Student: The target is a TonB C-terminal domain-containing protein from the Chryseobacterium group.

Target sequence: MNKFLYIIFLLPTFLFPQSSKWDYIGNINFDETTDRKDFILCNENQIYQYFNDSKGFQYEGEKIAIEDEFQKKYNSGNVKKENAWIRIRFIVNCMGRSDRFRILTANYDYEPIEIDKNITSQLLEITKNLKGWIPKQERGGKIDYYQYLIFKIKDGKINEILP

Starting minibinder: MTEEDRKELIQYAKGMFDGYEDDPEEYLISIKMFFKALKKKADDGEEIRSLAREYAELLRDHFGSFPESTRKEVEELIRELEAA

Folding the sequences together gives this model.
């Protein structure tokens, strides 16, 4: 009597998070085309929406330290003289590291536009290399939180950094 | 837009108010930027109108938190959202 045991080999199907067209304001899921695989969240299901508090950025040296990094590293010499609002949104994890960066660029009427990538790529690269983010604590321990920077670009130069 | 996306966008907007009590002008910039982006990226005008009504309600509920100098701009934004 030949009995064939059918072993169904179930390949693990990992549903990788996919980028959403809404991730500049909603949840930022992992996207392997842009995000680091070694960026670990403490709780993927609970990333806090955190904005500026009464003491400013949660960054060592606060806003001035951030402004100094952009003043030192941003080069407006060979960019087009464009005007825009640029919002870079990302996650600061429970260890104070940052990743999952998303960019929204708009004109001064707040309509989405594309501008000279030499502007946006520099801002993104400098933002990625900011190393002073402070881990936050909430009830139950250290958390992952959303952070952003807003750049007012005037004639290709950084006119203002918010918050 | 999925219902999950809609819930996340609304929850994000509410969280912005929790964080923005000390910087309402920056909040207005953010709301304008992403509402305009939502209008451009949405597949359905009703998605946008529903979300815009929620945002307008949030702005009305927090109106007293805005400095006097920004209130005209807030009123204009509310009207834009309600007319979406």

Tutor: All the structures and shifts in binding we discuss come from computation, not measurement.

Student: What happens with L9F and I29L together?

Tutor: Binder Leu9 rests on target Ile25, and binder Ile29 on target Trp85 and Tyr110. Predicted affinity is far lower, and the variant cannot be placed reliably on the target. Hydrophobic fit may be disturbed, but the pair doesn't separate the two effects.

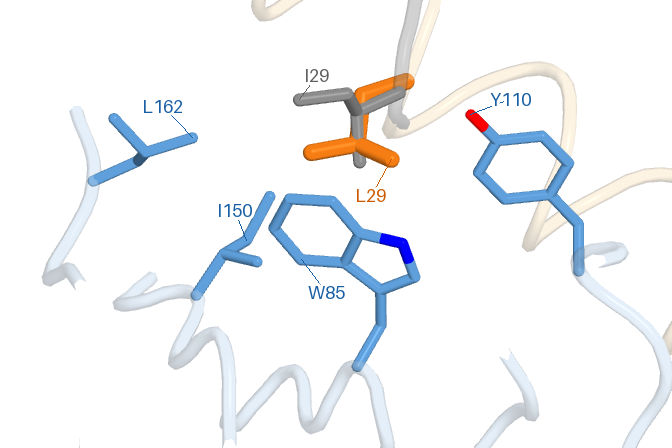
I29L near target Trp85 and Tyr110, with the old side chain gray, the new one orange and target residues blue. Throughout, dashed lines are the polar contacts of just the one model drawn; the discussion ignores those that don't recur across predictions.

Student: And K40M?

Tutor: Lys40, on the binder's second helix, touches target Pro112. The variant underperforms in silico. Methionine keeps that contact, but the salt bridge from binder Lys36 to target Glu111 disappears, which may be the cost.

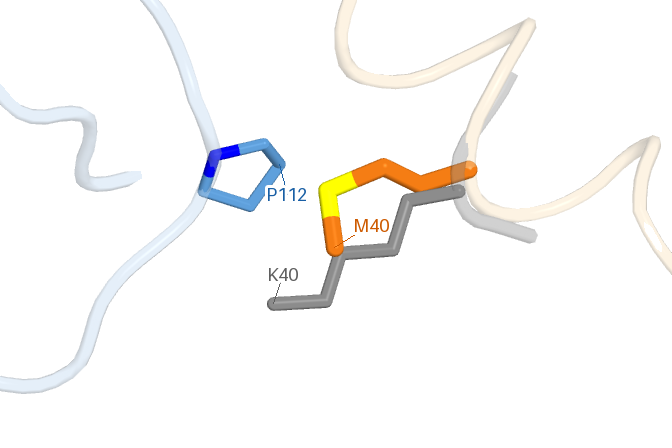
K40M beside target Pro112.

Student: What about D23Y?

Tutor: Asp23, in a binder loop, grazes target Pro163. Predicted affinity is higher, so D23Y enters the parent sequence. The tyrosine finds no lasting partner on the target, leaving the gain unexplained by contacts.

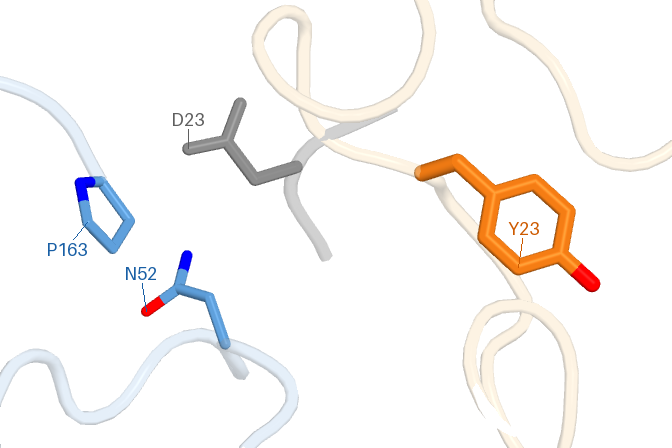
D23Y with target Asn52 and Pro163.

Student: How does K41I fare?

Tutor: Lys41, on the binder's second helix, lies against target Tyr24. The mutation is expected to reduce affinity sharply. Isoleucine meets target Lys21 and Trp22 instead, and binder Met33 loses target Arg87. A short, branched side chain may be a poor substitute for lysine's flexible reach.

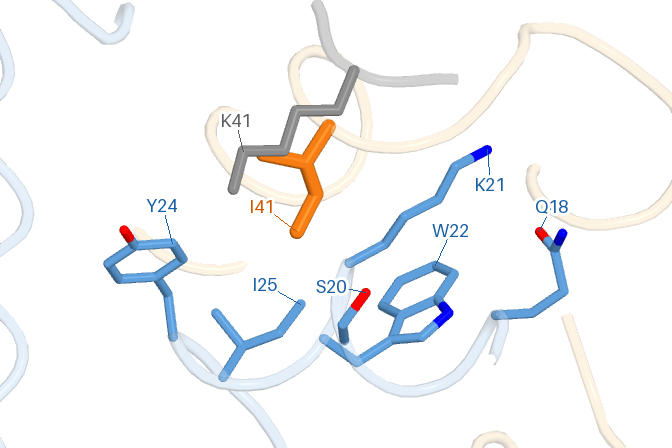
K41I among target Lys21, Trp22 and Tyr24.

Student: And K36Q, on the same helix?

Tutor: Binder Lys36 sits against target Tyr110 and Glu111. This variant is far inferior by the score. Glutamine keeps both neighbors, but binder Met33 loses target Tyr110. Removing a positive charge beside the glutamate may contribute.

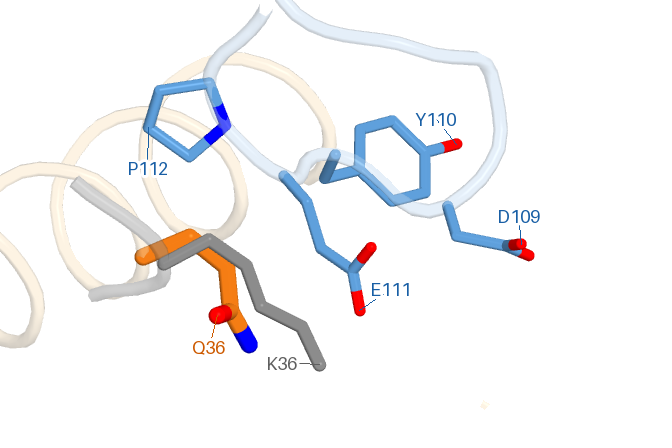
K36Q beside target Tyr110 and Glu111.

Student: What does I29L do alone?

Tutor: Ile29 connects the binder's second helix to target Trp85 and Tyr110. With leucine, predicted affinity is much lower, and no dependable binding arrangement emerges. The two side chains are equal in size, so the position of the branch probably matters against these rings.

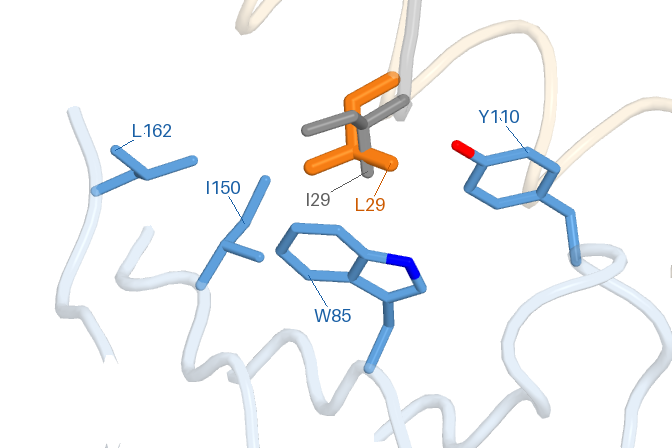
I29L with target Trp85, Tyr110, Ile150 and Leu162.

Student: What about reversing a charge with E8R?

Tutor: Glu8, on the binder's first helix, hydrogen-bonds to target Asn27. The variant is inferior by the score. Arginine only brushes that asparagine, and binder Asp5 loses its hydrogen bond to target Trp22, suggesting a looser hold by this helix.

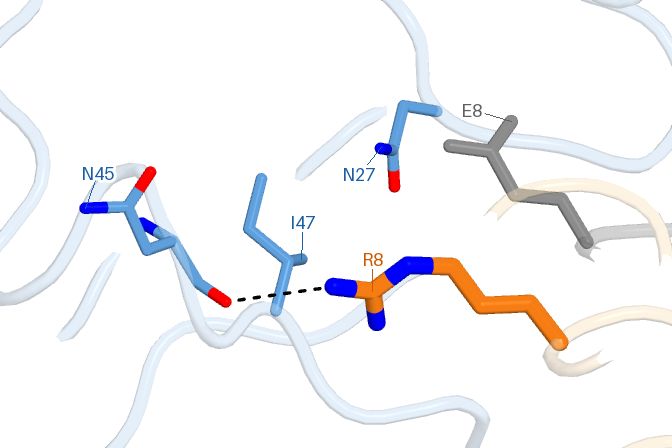
E8R near target Asn27.

Student: And Y20D?

Tutor: Tyr20, in the binder's loop, leans on target Asp53. The mutation is expected to enhance affinity and joins D23Y in the parent sequence. The new aspartate has no persistent target contact, and binder Lys41 leaves target Tyr24, so the contacts don't account for the benefit.

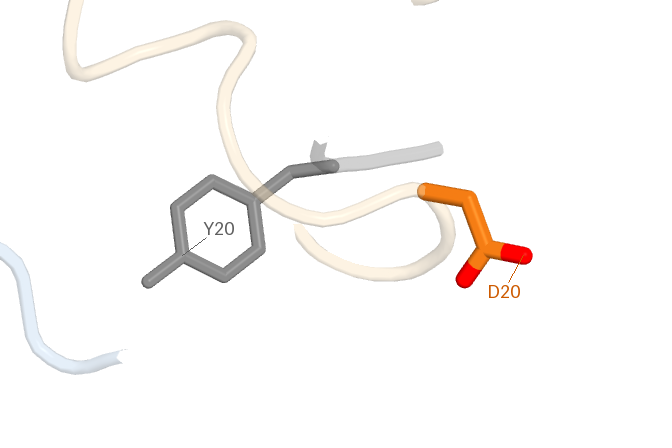
Y20D, with the old binder overlaid on the new pose.

Student: How does K36Y compare with that parent sequence?

Tutor: There, binder Lys36 touches target Tyr110 and forms a salt bridge with target Glu111. The variant underperforms badly in silico. Tyrosine touches both and adds target Pro112, but this packing apparently cannot make up for the lost charge pair.

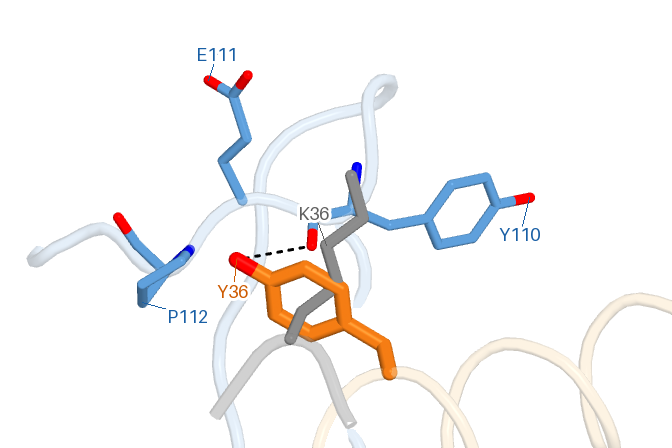
K36Y by target Tyr110, Glu111 and Pro112, with the old binder overlaid on the new pose.

Student: What about Y12Q with I29F?

Tutor: Tyr12, on the binder's first helix, contacts the target's Ile25, Gln49 and Tyr148 and hydrogen-bonds to its Arg87. Binder Ile29 meets target Trp85, Tyr110 and Ile150. Predicted affinity is far lower. Glutamine trades the arginine bond for one to the backbone of target Gly26, while phenylalanine adds target Arg87. The binder shifts, and its Met1, Asp5 and Leu9 leave target Trp22. Extra bulk at position 29 could be responsible, but neither mutation is isolated.

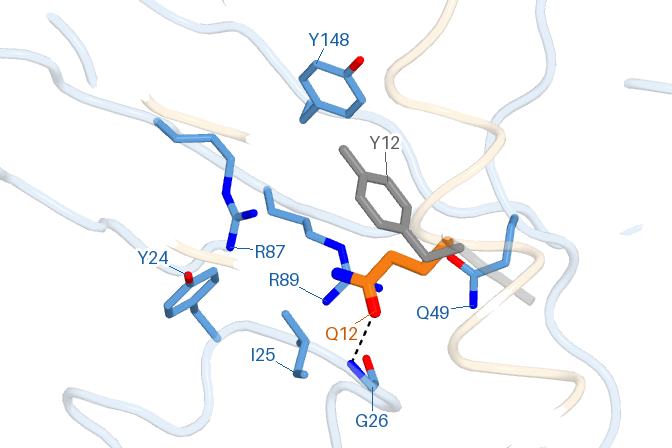
Y12Q among target Ile25, Gly26, Gln49 and Arg87.

Student: And Y12N with K36Y?

Tutor: Binder Tyr12 again starts out bonded to target Arg87, and binder Lys36 paired with target Glu111. This variant outperforms the parent sequence in silico, and both mutations are kept. Asparagine touches target Gly26 and hydrogen-bonds to target Asn27. Binder Tyr36 now spreads across target Leu104, Thr105, Ala106, Tyr110, Glu111 and Pro112, hydrogen-bonding to the threonine's backbone. Since K36Y alone scores poorly, Asn12 may let the ring settle more fully, though its effect alone is unknown.

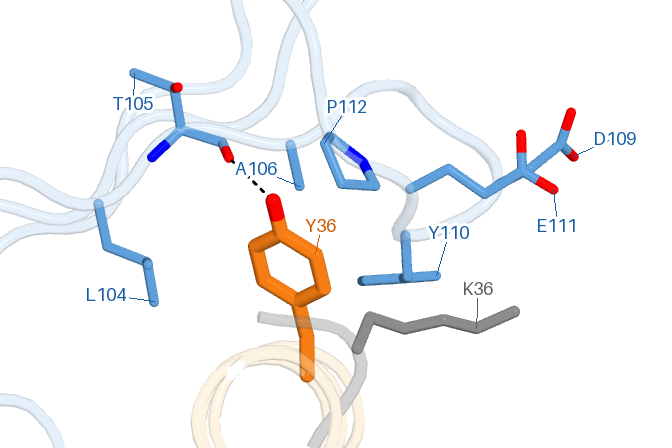
K36Y with target Leu104, Thr105, Ala106 and Tyr110.

Student: What does G19Q do?

Tutor: Gly19, in the binder's loop, has no stable contact with the target. The variant is markedly inferior by the score. Glutamine reaches target Asn52, but the binder moves and its Asp18 loses target Phe51. Glycine may permit a backbone shape that glutamine resists.

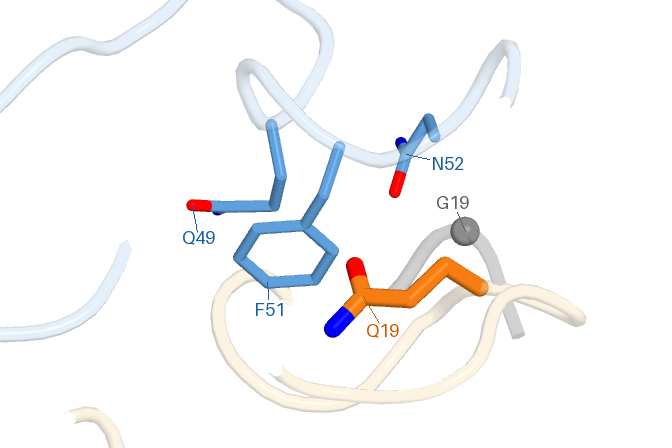
G19Q near target Phe51 and Asn52, with the old binder overlaid on the new pose.

Student: And D5E?

Tutor: Asp5, on the binder's first helix, just skims target Gln18. Predicted affinity is essentially unchanged, so the parent sequence keeps aspartate. The longer glutamate reaches target Trp22, a contact that seems to add little.

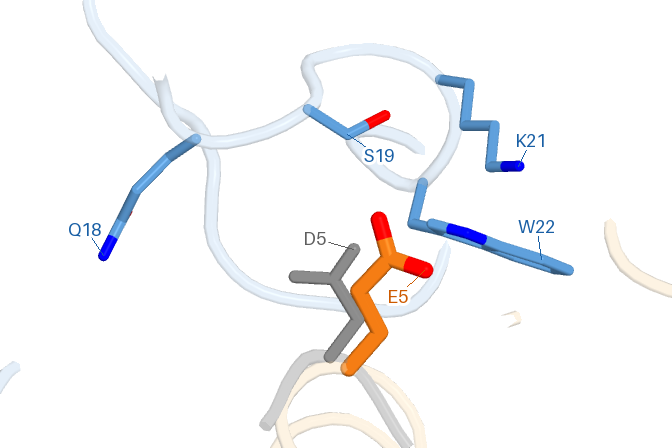
D5E near target Gln18 and Trp22.

Student: How about K41W?

Tutor: Binder Lys41 now lies along target Lys21 and Trp22, hydrogen-bonding to the former's backbone. Tryptophan is expected to reduce affinity greatly. It touches target Tyr24 instead, the backbone bond goes, and binder Glu46 loses its salt bridge to target Lys21. As with isoleucine, hydrophobic surface seems unable to replace a slender chain tipped with an amine.

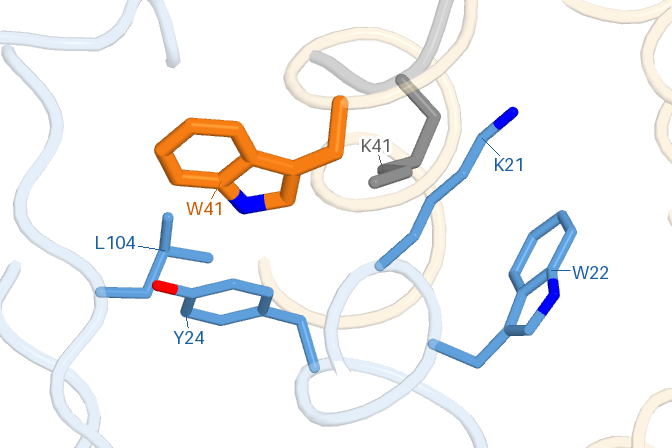
K41W among target Lys21, Trp22 and Tyr24.

Student: What happens with D22A?

Tutor: Asp22, in the binder's loop, has no regular partner on the target. The variant underperforms heavily in silico. Alanine has none either, yet the binder repositions, and its Ser30 switches its hydrogen bond from target Tyr148 to target Arg87. The aspartate may help shape the loop.

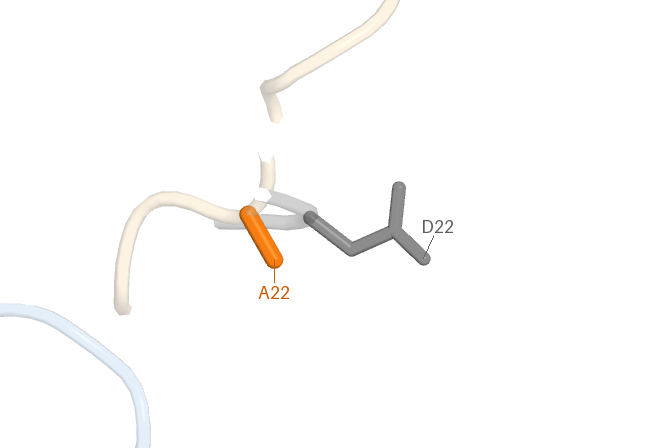
D22A on the binder.

Student: And M16E?

Tutor: Met16, on the binder's first helix, lightly touches target Gln49 and Tyr50. Predicted affinity is much lower. Glutamate settles against target Gln49, but binder Glu8 loses its bond to target Asn27, and binder Ile29 loses target Leu162. A charge here may unsettle how the helices sit.

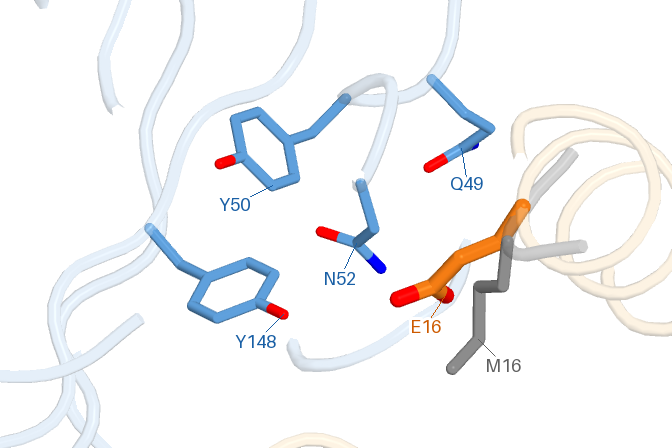
M16E near target Gln49 and Tyr50.

Student: What does I29L do in the current parent sequence?

Tutor: Binder Ile29 now rests on target Trp85 and Leu162. The variant is far inferior by the score. Leucine keeps both and adds target Tyr110, so contacts alone don't explain the drop. Isoleucine's shape again seems to fit better.

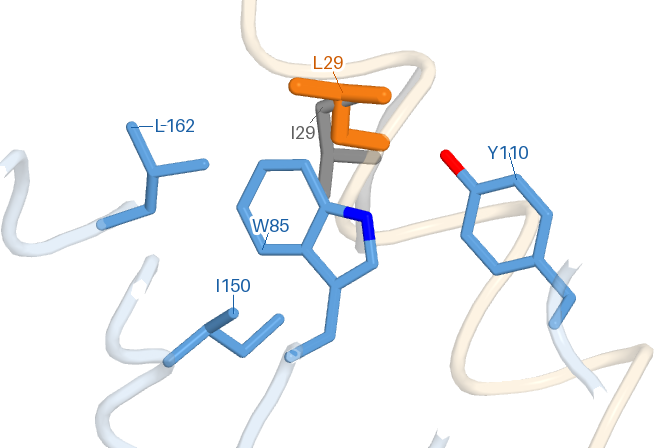
I29L among target Trp85, Tyr110 and Leu162.

Student: Which design comes out best overall?

Tutor: The one carrying Y12N, Y20D, D23Y and K36Y. Its predicted affinity is far higher than the starting design's, and its interface is modelled with confidence.

Final sequence: MTEEDRKELIQNAKGMFDGDEDYPEEYLISIKMFFYALKKKADDGEEIRSLAREYAELLRDHFGSFPESTRKEVEELIRELEAA

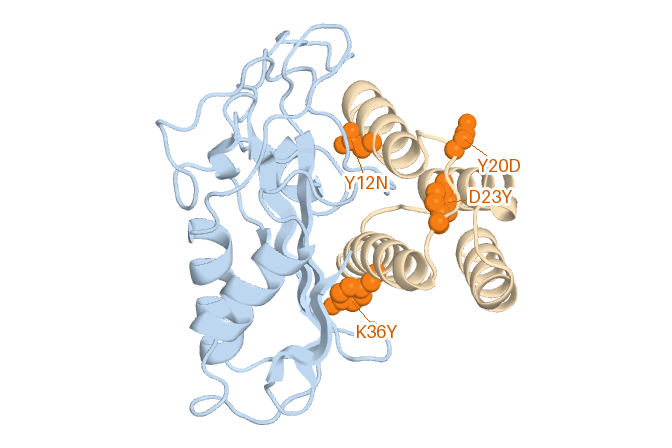
The final complex, with the target pale blue, the binder pale orange and side chains that differ from the start as orange spheres.

Student: So what does this target want from a binder?

Tutor: The predictions favor a second helix with closely fitted hydrophobic side chains: Ile29 against target Trp85 and Leu162, and Met33 among target Trp85, Leu104, Ala106, Tyr110 and Ile150. Binder Leu9, Phe34 and Leu38 cover target Ile25, although of these five positions only 29 is varied alone.

Around that core, they favor hydrogen bonds from binder Glu8 and Asn12 to target Asn27, and from binder Lys41 to the backbone of target Lys21. At binder position 36, tyrosine scores well alongside Asn12, whereas lysine is preferred alongside Tyr12. The binder's loop does best with Gly19, Asp20, Asp22 and Tyr23, despite their lack of lasting target contacts.

They argue against leucine at binder position 29, hydrophobic replacements for Lys40 or Lys41, arginine at 8, glutamate at 16, and assuming that a loop residue is free to change because it doesn't touch the target.